# Side-chain preferences of a minibinder against a ClpX-type ZB domain protein

The surface covered by the binder centres on a stretch of target β-strand that presents a glutamate among nonpolar side chains. Loops contribute an aromatic patch and a pair of leucines, and a helix adds a partly charged rim. The target is a ClpX-type ZB domain-containing protein from Phycisphaerae, possibly a single domain of it, and the binder is an 89-residue minibinder.

Target sequence: MLRPGADPENVSELDFLCDFCGSTWKSDRPMIEGHKGSLICGHCLTAAYTQVVLRNAGLTVPEHVACTLCLLNKSGDYWQSGTRVEVREEEVQIELEPGNAVCRWCIERSAGMLSKDGESGWRKPG

Starting binder sequence: GNYEKFLKLYKKLRKLDRELIKEIKKYKKTRDEKVYERIKDLLKRIEEVNEKLDEDDEYEYYFYPRSRFYVRGNTLIIFVGGLIFIVER

This is the structural model for those sequences.
Amino acid sequence: MLRPGADPENVSELDFLCDFCGSTWKSDRPMIEGHKGSLICGHCLTAAYTQVVLRNAGLTVPEHVACTLCLLNKSGDYWQSGTRVEVREEEVQIELEPGNAVCRWCIERSAGMLSKDGESGWRKPG
Amino acid sequence: GNYEKFLKLYKKLRKLDRELIKEIKKYKKTRDEKVYERIKDLLKRIEEVNEKLDEDDEYEYYFYPRSRFYVRGNTLIIFVGGLIFIVER
Repeated sequence: MLRPGADPENVSELDFLCDFCGSTWKSDRPMIEGHKGSLICGHCLTAAYTQVVLRNAGLTVPEHVACTLCLLNKSGDYWQSGTRVEVREEEVQIELEPGNAVCRWCIERSAGMLSKDGESGWRKPG
Repeated sequence: GNYEKFLKLYKKLRKLDRELIKEIKKYKKTRDEKVYERIKDLLKRIEEVNEKLDEDDEYEYYFYPRSRFYVRGNTLIIFVGGLIFIVER
């Protein structure tokens, strides 16, 4: 996500945050973009891929929960962050509770994109 | 139908995206100003396709997120192919 209060005419890379852990973008912390500026960082993607794809231990989410990246609620397995990232008064607030969710399809697609990028050094776990 | 029109525009966008990624990588390696000018031209063409896609967004979420960019002085922050590129002149 873009940092709240960021000036669209004066944006820097420090204004782009992972929607799942709140970490800023860095050249050695790659991110994959979903819809509406949503972002998953390589660290969260490693955790999501490990749980959902390798361990086949994805979660079922309620109908009102949409995948943060694709904005759809498809049937299937989800990874859900253990940290809620929310924005209050231009600050990122991080709380320990069920956070944003990402579906298996987006996890597999993001991992495929990021592993092919070569420049990031990110590799699929397993 | 409307899906086919959207798909044609989206395929055009994907071609521009692939070319943009190639030119970004070339500019980072060579620092050639003619390559930088081609990057700006590709971004303008991407904006034109995005304006057409904005006219009917019914199918948008079945496809990859559209490429976009931000300008900060001599720095371009480009979202393309699901990745983020920082291009400094």

All structures and outcomes here are computed predictions, and none has been confirmed by experiment. Each variant carries substitutions in the binder and is compared with the incumbent, the best design so far, from which it is made.

## The first and second binder strands

For I77V, predicted binding is worse than for the starting design. Binder Ile77, on the second strand, rests against target Val11, Ser12 and Phe16, whereas valine, one carbon shorter, reaches only Phe16. The lost packing accompanies the decline but is not necessarily its cause.

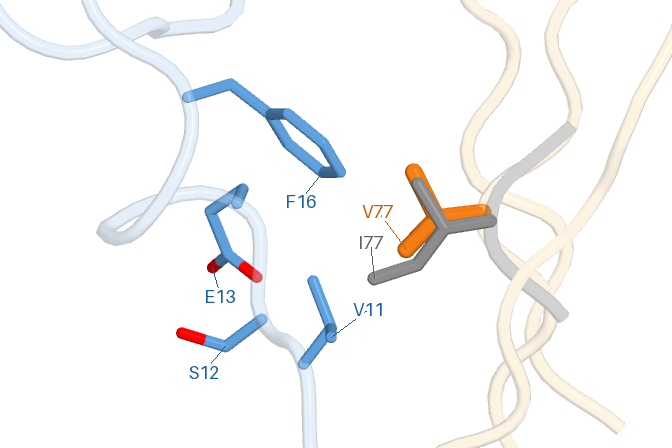
I77V beside target Val11, Ser12, Glu13 and Phe16, with the old side chain in gray, the new one in orange and target residues in blue. Only one of the repeated predictions is pictured each time, with dashes for its possible hydrogen bonds; only those that persist from model to model count as bonds in the text.

The R68N variant is expected to bind less tightly than the incumbent. Binder Arg68, on the first strand, forms a salt bridge with target Glu33. Asparagine is short and neutral and makes no lasting contact with the target, which suggests that the charge pair matters.

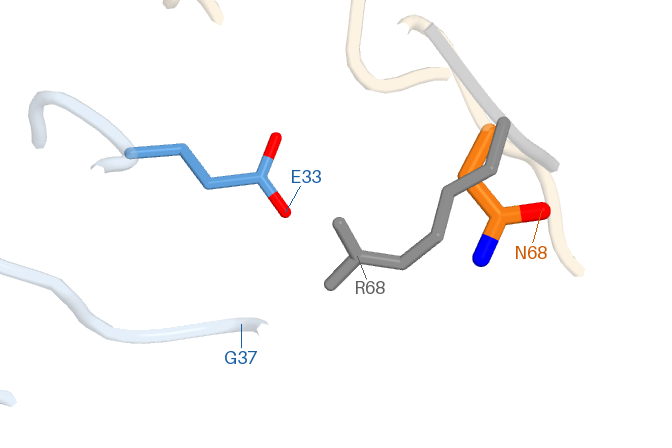
R68N with target Glu33 and Gly37.

After R68M, the modelled binder holds the target far more loosely than the incumbent does. Methionine retains much of arginine's length but offers no charge to target Glu33, and the variant cannot be placed reliably on the target. Reach alone appears insufficient.

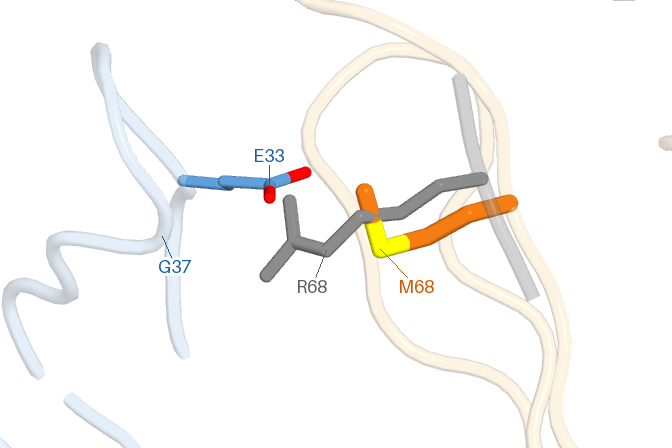
R68M near target Glu33 and Gly37.

In mutant I77A, predicted binding is roughly preserved. Alanine, like valine, keeps target Phe16 and gives up Val11 and Ser12, so the contacts do not explain why the deeper truncation is better tolerated. With no gain, the binder retains Ile77.

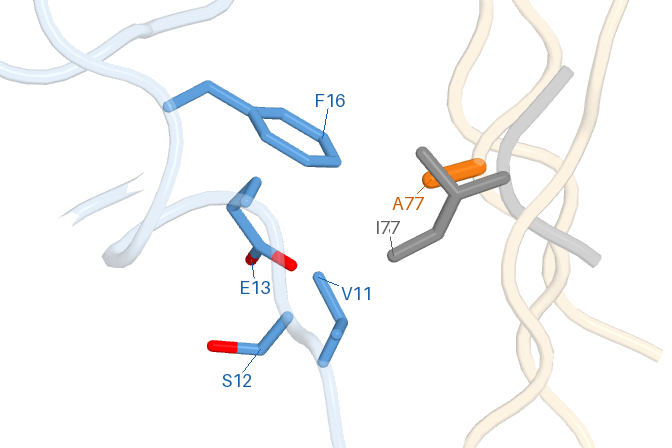
I77A beside target Val11, Ser12, Glu13 and Phe16.

One would expect the R68W variant to bind far more weakly than the incumbent. No dependable bound structure emerges. The rigid, uncharged indole cannot replace the salt bridge to target Glu33, and its bulk may be hard to accommodate.

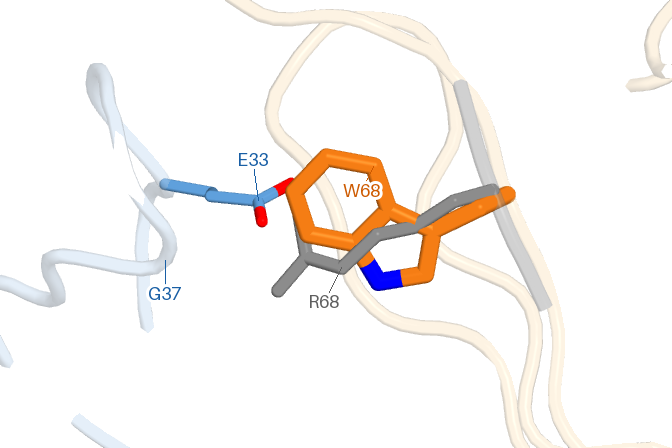
R68W with target Glu33 and Gly37.

## The third strand and the central contacts

For I84W, the computed result is far worse than for the incumbent. Binder Ile84, on the third strand, lies against target Trp25 and Leu39, while the tryptophan variant has no well-defined binding mode. Both residues are hydrophobic, so excess size is the likelier problem.

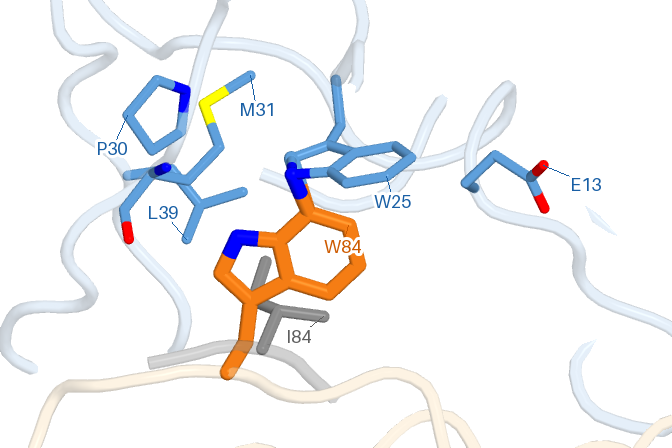
I84W among target Glu13, Trp25, Pro30, Met31 and Leu39.

The Y61L+F63N+R68L variant should, by prediction, bind far less tightly than the incumbent. Before the change, binder Tyr61 in the third helix grazes target His35, binder Phe63 in the following loop hydrogen-bonds to that histidine through its backbone, and binder Arg68 pairs with target Glu33. The new contacts are too uncertain to describe. Losing the charge is a plausible cause, although the other substitutions may contribute.

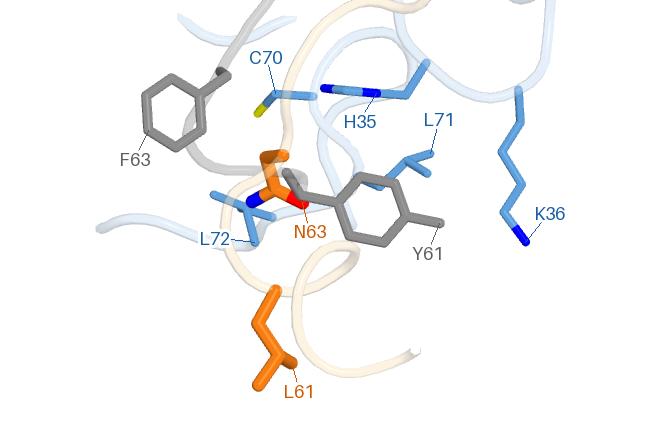
F63N and Y61L, laid onto the earlier design's pose, with target His35, Lys36, Cys70, Leu71 and Leu72.

After R68T+L83Y+I84K, the predicted hold on the target is far looser than the incumbent's, and no reliable complex results. Threonine removes the charge facing target Glu33, tyrosine enlarges a third-strand residue that lay against target Asp117, and lysine puts a charge where isoleucine met target Trp25 and Leu39. Any of these could be costly, and their effects cannot be separated.

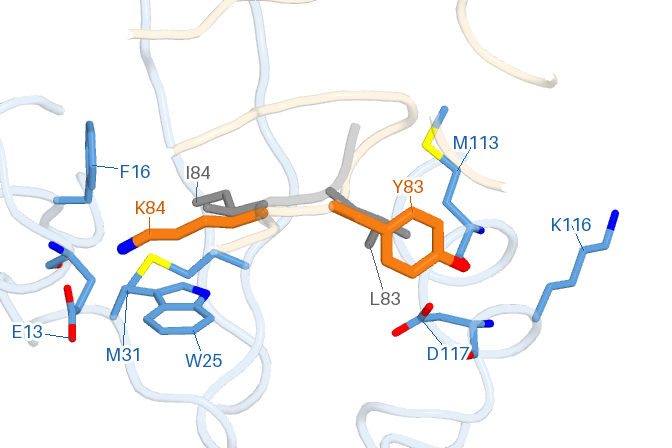
L83Y and I84K, laid onto the earlier design's pose, with target residues including Phe16, Trp25, Met31, Met113 and Asp117.

## The periphery of the interface

In mutant R72E, computed binding is essentially unchanged. Arginine and glutamate at this first-strand position both touch target Ser12, and binder Ile77 gains contact with target Glu13. Tolerance of a charge reversal suggests that the Ser12 contact depends little on charge. The starting design remains the incumbent.

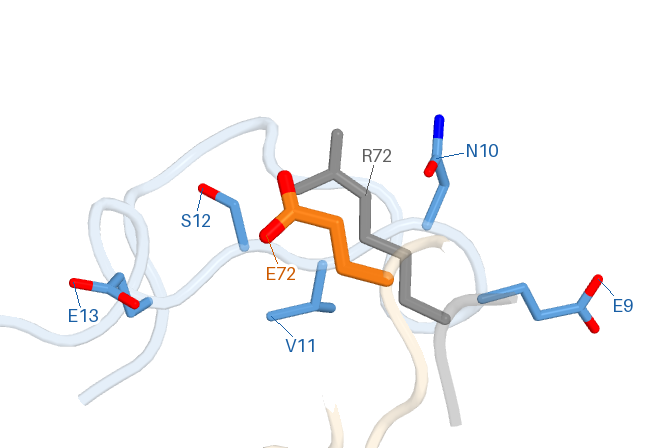
R72E alongside target Glu9, Asn10, Val11, Ser12 and Glu13.

One would expect the D56Y variant to bind more tightly than the incumbent. Neither aspartate nor tyrosine at this loop position makes a persistent target contact, but binder Tyr61 now packs against target Lys36. The benefit may therefore be indirect, perhaps through a shift in the nearby third helix. D56Y is carried forward.

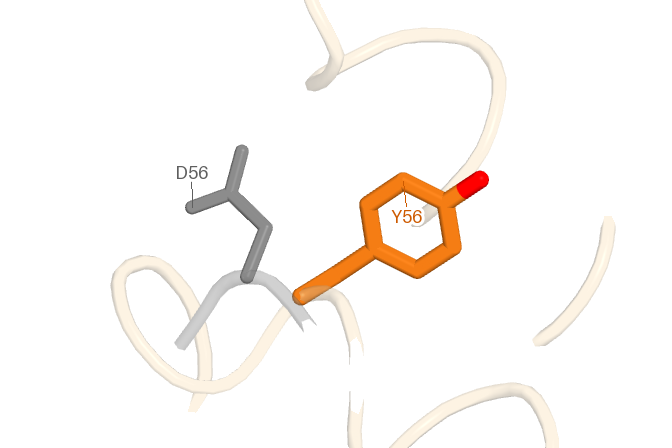
D56Y, with no target residue close enough to be drawn.

## The aromatic patch and neighbouring strands

For I84M, predicted binding is better than for the D56Y incumbent. Isoleucine contacts target Trp25 and Leu39. Methionine keeps Trp25, leaves Leu39, and reaches target Glu13, Phe16 and Met31, also forming a main-chain hydrogen bond with the Met31 backbone. A flexible, unbranched side chain probably follows this largely nonpolar surface better than branched isoleucine or bulky tryptophan.

Elsewhere, binder Lys25 gains a hydrogen bond to the backbone of target Asp117 and binder Ile77 picks up target Val11, while the salt bridge from binder Lys28 to target Glu119 is lost. The incumbent becomes D56Y+I84M.

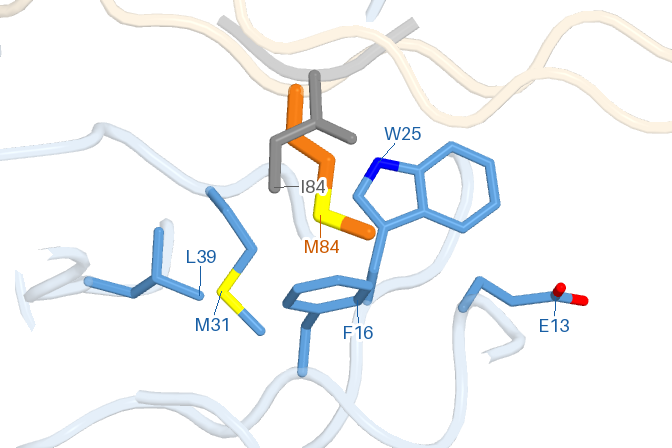
I84M among target Glu13, Phe16, Trp25, Met31 and Leu39.

The R68L+R72D+L83F variant is expected to bind far less tightly than this incumbent. It removes the partner of target Glu33, puts an acid at the position facing target Ser12, and replaces binder Leu83 with a larger ring. Its placement on the target is unresolved. The result agrees with the other uncharged replacements of binder Arg68, without isolating that substitution.

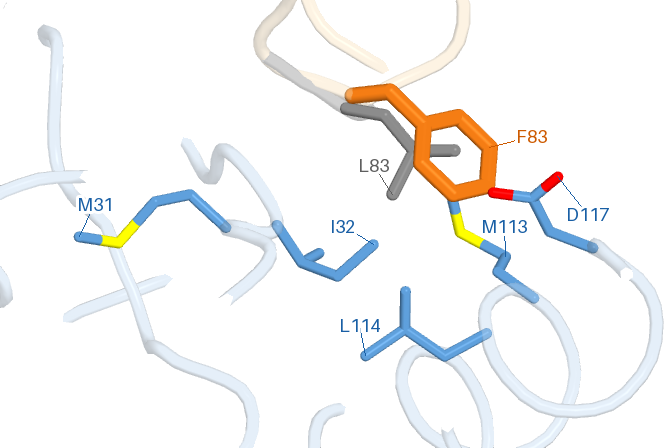
L83F with target Met31, Ile32, Met113, Leu114 and Asp117.

## The binder loops and their flanking contacts

After G81A, the modelled binder holds the target about as tightly as the incumbent does. Like glycine, alanine in this loop only brushes target Met113. Binder Lys28 regains its salt bridge with target Glu119, and binder Tyr62 and Leu83 meet target Leu72 and Ile32, respectively, but binder Met84 loses its backbone bond to target Met31. These shifts may offset one another, and the incumbent stands.

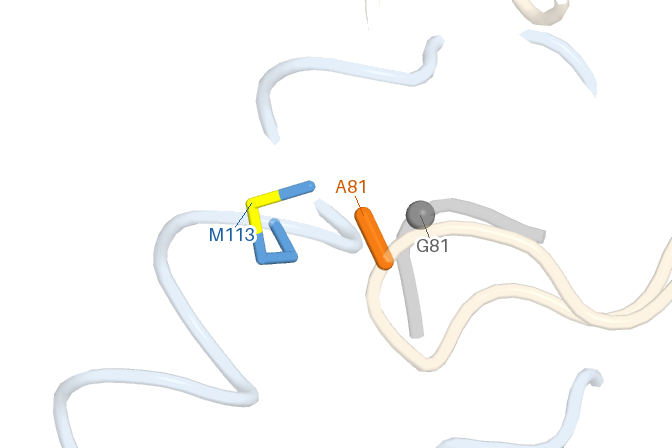
G81A next to target Met113.

In mutant Y64L, predicted binding is maintained. Binder Tyr64, in the loop before the first strand, hydrogen-bonds to target Arg109 and packs against both Arg109 and Met113. Leucine keeps only the Arg109 packing, suggesting that the hydrogen bond and the Met113 contact are dispensable. The substitution is not retained.

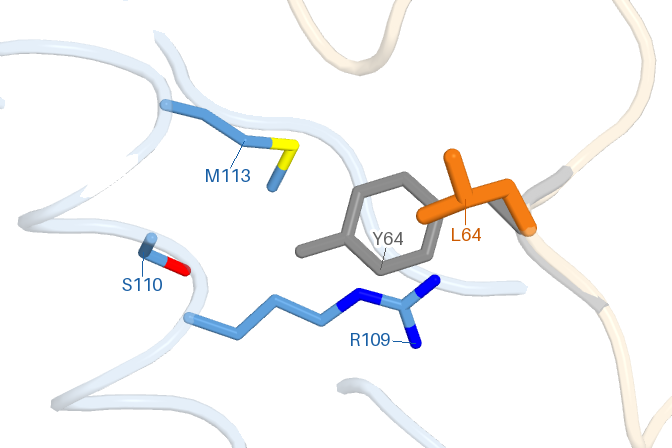
Y64L facing target Arg109, Ser110 and Met113.

One would expect the R68K variant to bind about as tightly as the incumbent. Lysine preserves the salt bridge with target Glu33. Set against asparagine, methionine and tryptophan, this implies that the position needs a positive charge on a long side chain, which either basic residue can supply. The incumbent keeps arginine.

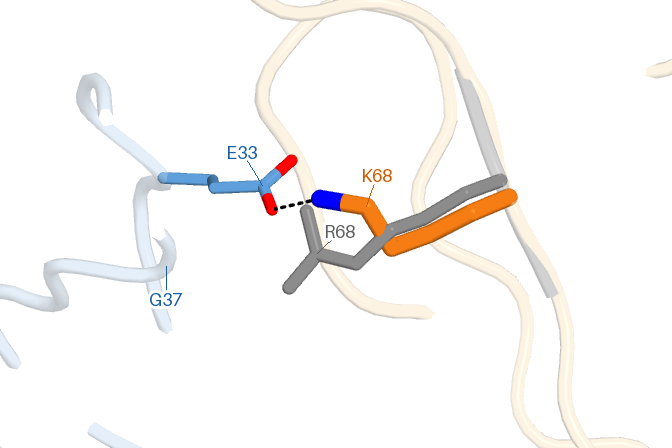
R68K with target Glu33 and Gly37.

For Y64P+Y70I+G81A, computed binding is better than for the incumbent. Binder Pro64 still rests on target Arg109, without tyrosine's hydrogen bond or its contact with target Met113. On the first strand, binder Ile70 covers target Val11 and Phe16 as tyrosine did. Binder Ala81 hydrogen-bonds through its backbone to target Arg109, where glycine merely skimmed Met113. In the first helix, binder Ile21 meets target Asp117, and binder Lys28 packs and forms a salt bridge with target Glu119. Binder Tyr61 loses a hydrogen bond to target Lys36, and binder Ile77 parts from target Val11.

Proline and alanine both restrict backbone motion and may steady the loops against the target helix. G81A alone is neutral, however, and the other two are not tested singly, so the gain belongs to the set. All three join the incumbent.

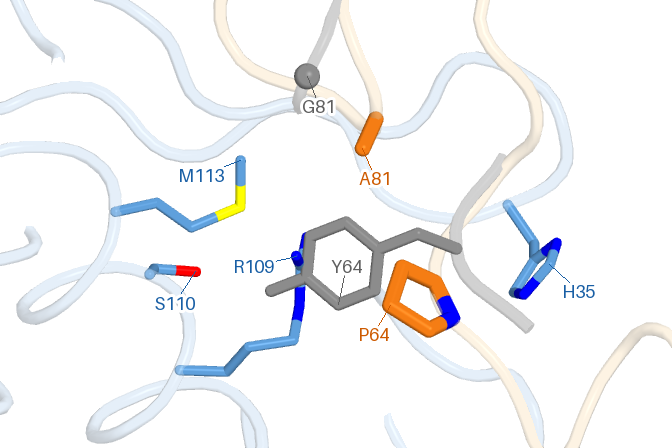
Y64P and G81A with target His35, Arg109, Ser110 and Met113.

The K28H+Y61L+A81W variant should, by prediction, bind about as well as the new incumbent. Binder His28 stays against target Glu119, with a hydrogen bond replacing the salt bridge, and binder Leu61 preserves tyrosine's packing with target His35, Leu71 and Leu72. Binder Trp81 exchanges the backbone bond to target Arg109 for contact with target Met113. Binder Leu83 also leaves target Gly118, and binder Met84 loses its backbone bond to target Met31. New nonpolar contact may balance these losses, and the variant is not carried forward.

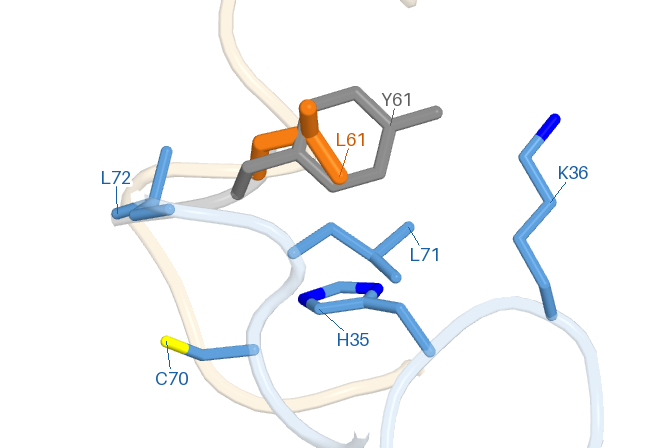
Y61L beside target His35, Lys36, Cys70, Leu71 and Leu72.

After R72K, the predicted hold on the target is about as tight as the incumbent's. Lysine lies against target Ser12 just as arginine does. Together with R72E, this suggests a permissive position where long polar side chains of either charge serve. The binder keeps Arg72.

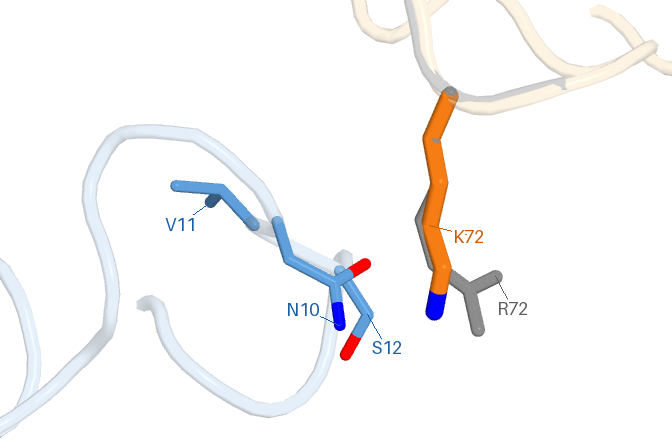
R72K alongside target Asn10, Val11 and Ser12.

In mutant Y61E+P64Y+M84A, predicted binding is diminished relative to the incumbent. Binder Glu61 keeps target Leu72 but loses His35 and Leu71. Binder Ala84 still touches target Trp25 and Met31 but gives up Glu13, Phe16 and the backbone bond to Met31. Binder Tyr64 keeps proline's contact with target Arg109, adds target Ile32 and Trp105, and hydrogen-bonds to target Ser110 and the Glu33 backbone.

Binder Ile77 gains target Trp25, while binder Tyr62, Ile70 and Ala81 lose their links to target Leu72, Val11 and Arg109, respectively. Reduced hydrophobic coverage at binder positions 61 and 84 plausibly outweighs tyrosine's new contacts, although no substitution is isolated. The incumbent is unchanged.

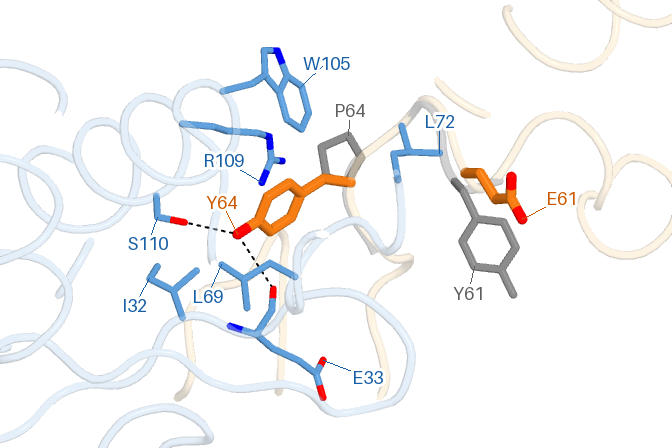
P64Y and Y61E with target residues including Ile32, Glu33, Leu72, Trp105, Arg109 and Ser110.

## The interface as a whole

The best design overall is D56Y+Y64P+Y70I+G81A+I84M. It is predicted to bind far better than the start, and its interface is modelled with confidence.

Final binder sequence: GNYEKFLKLYKKLRKLDRELIKEIKKYKKTRDEKVYERIKDLLKRIEEVNEKLDEYDEYEYYFPPRSRFIVRGNTLIIFVAGLMFIVER

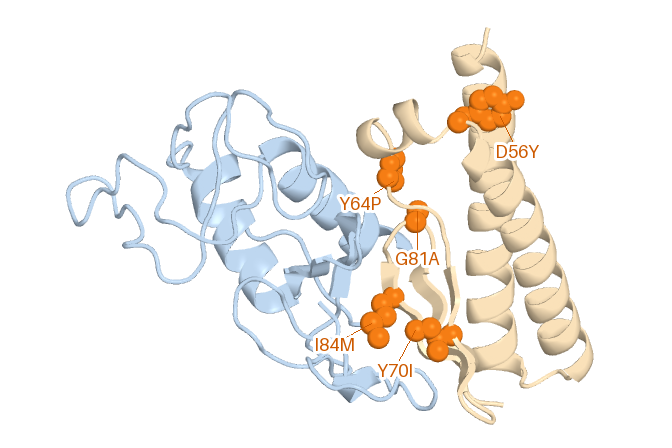
The whole final complex, with the target in pale blue, the binder in pale orange and side chains that differ from the start as orange spheres.

The predictions most consistently favour arginine or lysine at binder position 68, paired with target Glu33. At position 84 they favour a flexible hydrophobic side chain, with methionine spanning target Phe16, Trp25 and Met31. Nonpolar binder residues 70, 77, 79 and 86 complete the cover over the aromatic patch, and the backbones of binder residues 63, 82 and 84 hydrogen-bond to target His35, Glu33 and Met31, respectively.

Around this core, the predictions favour binder Pro64, Ile70 and Ala81 as a set, and tyrosine over aspartate at position 56, despite its lack of direct contact. Tyrosine or leucine at binder position 61 can cover target His35, Leu71 and Leu72, while binder position 72 accepts either charge. The choices to avoid are an uncharged residue at 68, tryptophan at 84 and, for unclear reasons, valine at 77. Lysine or alanine at 84 and glutamate at 61 are also suspect, although that evidence comes only from combined substitutions.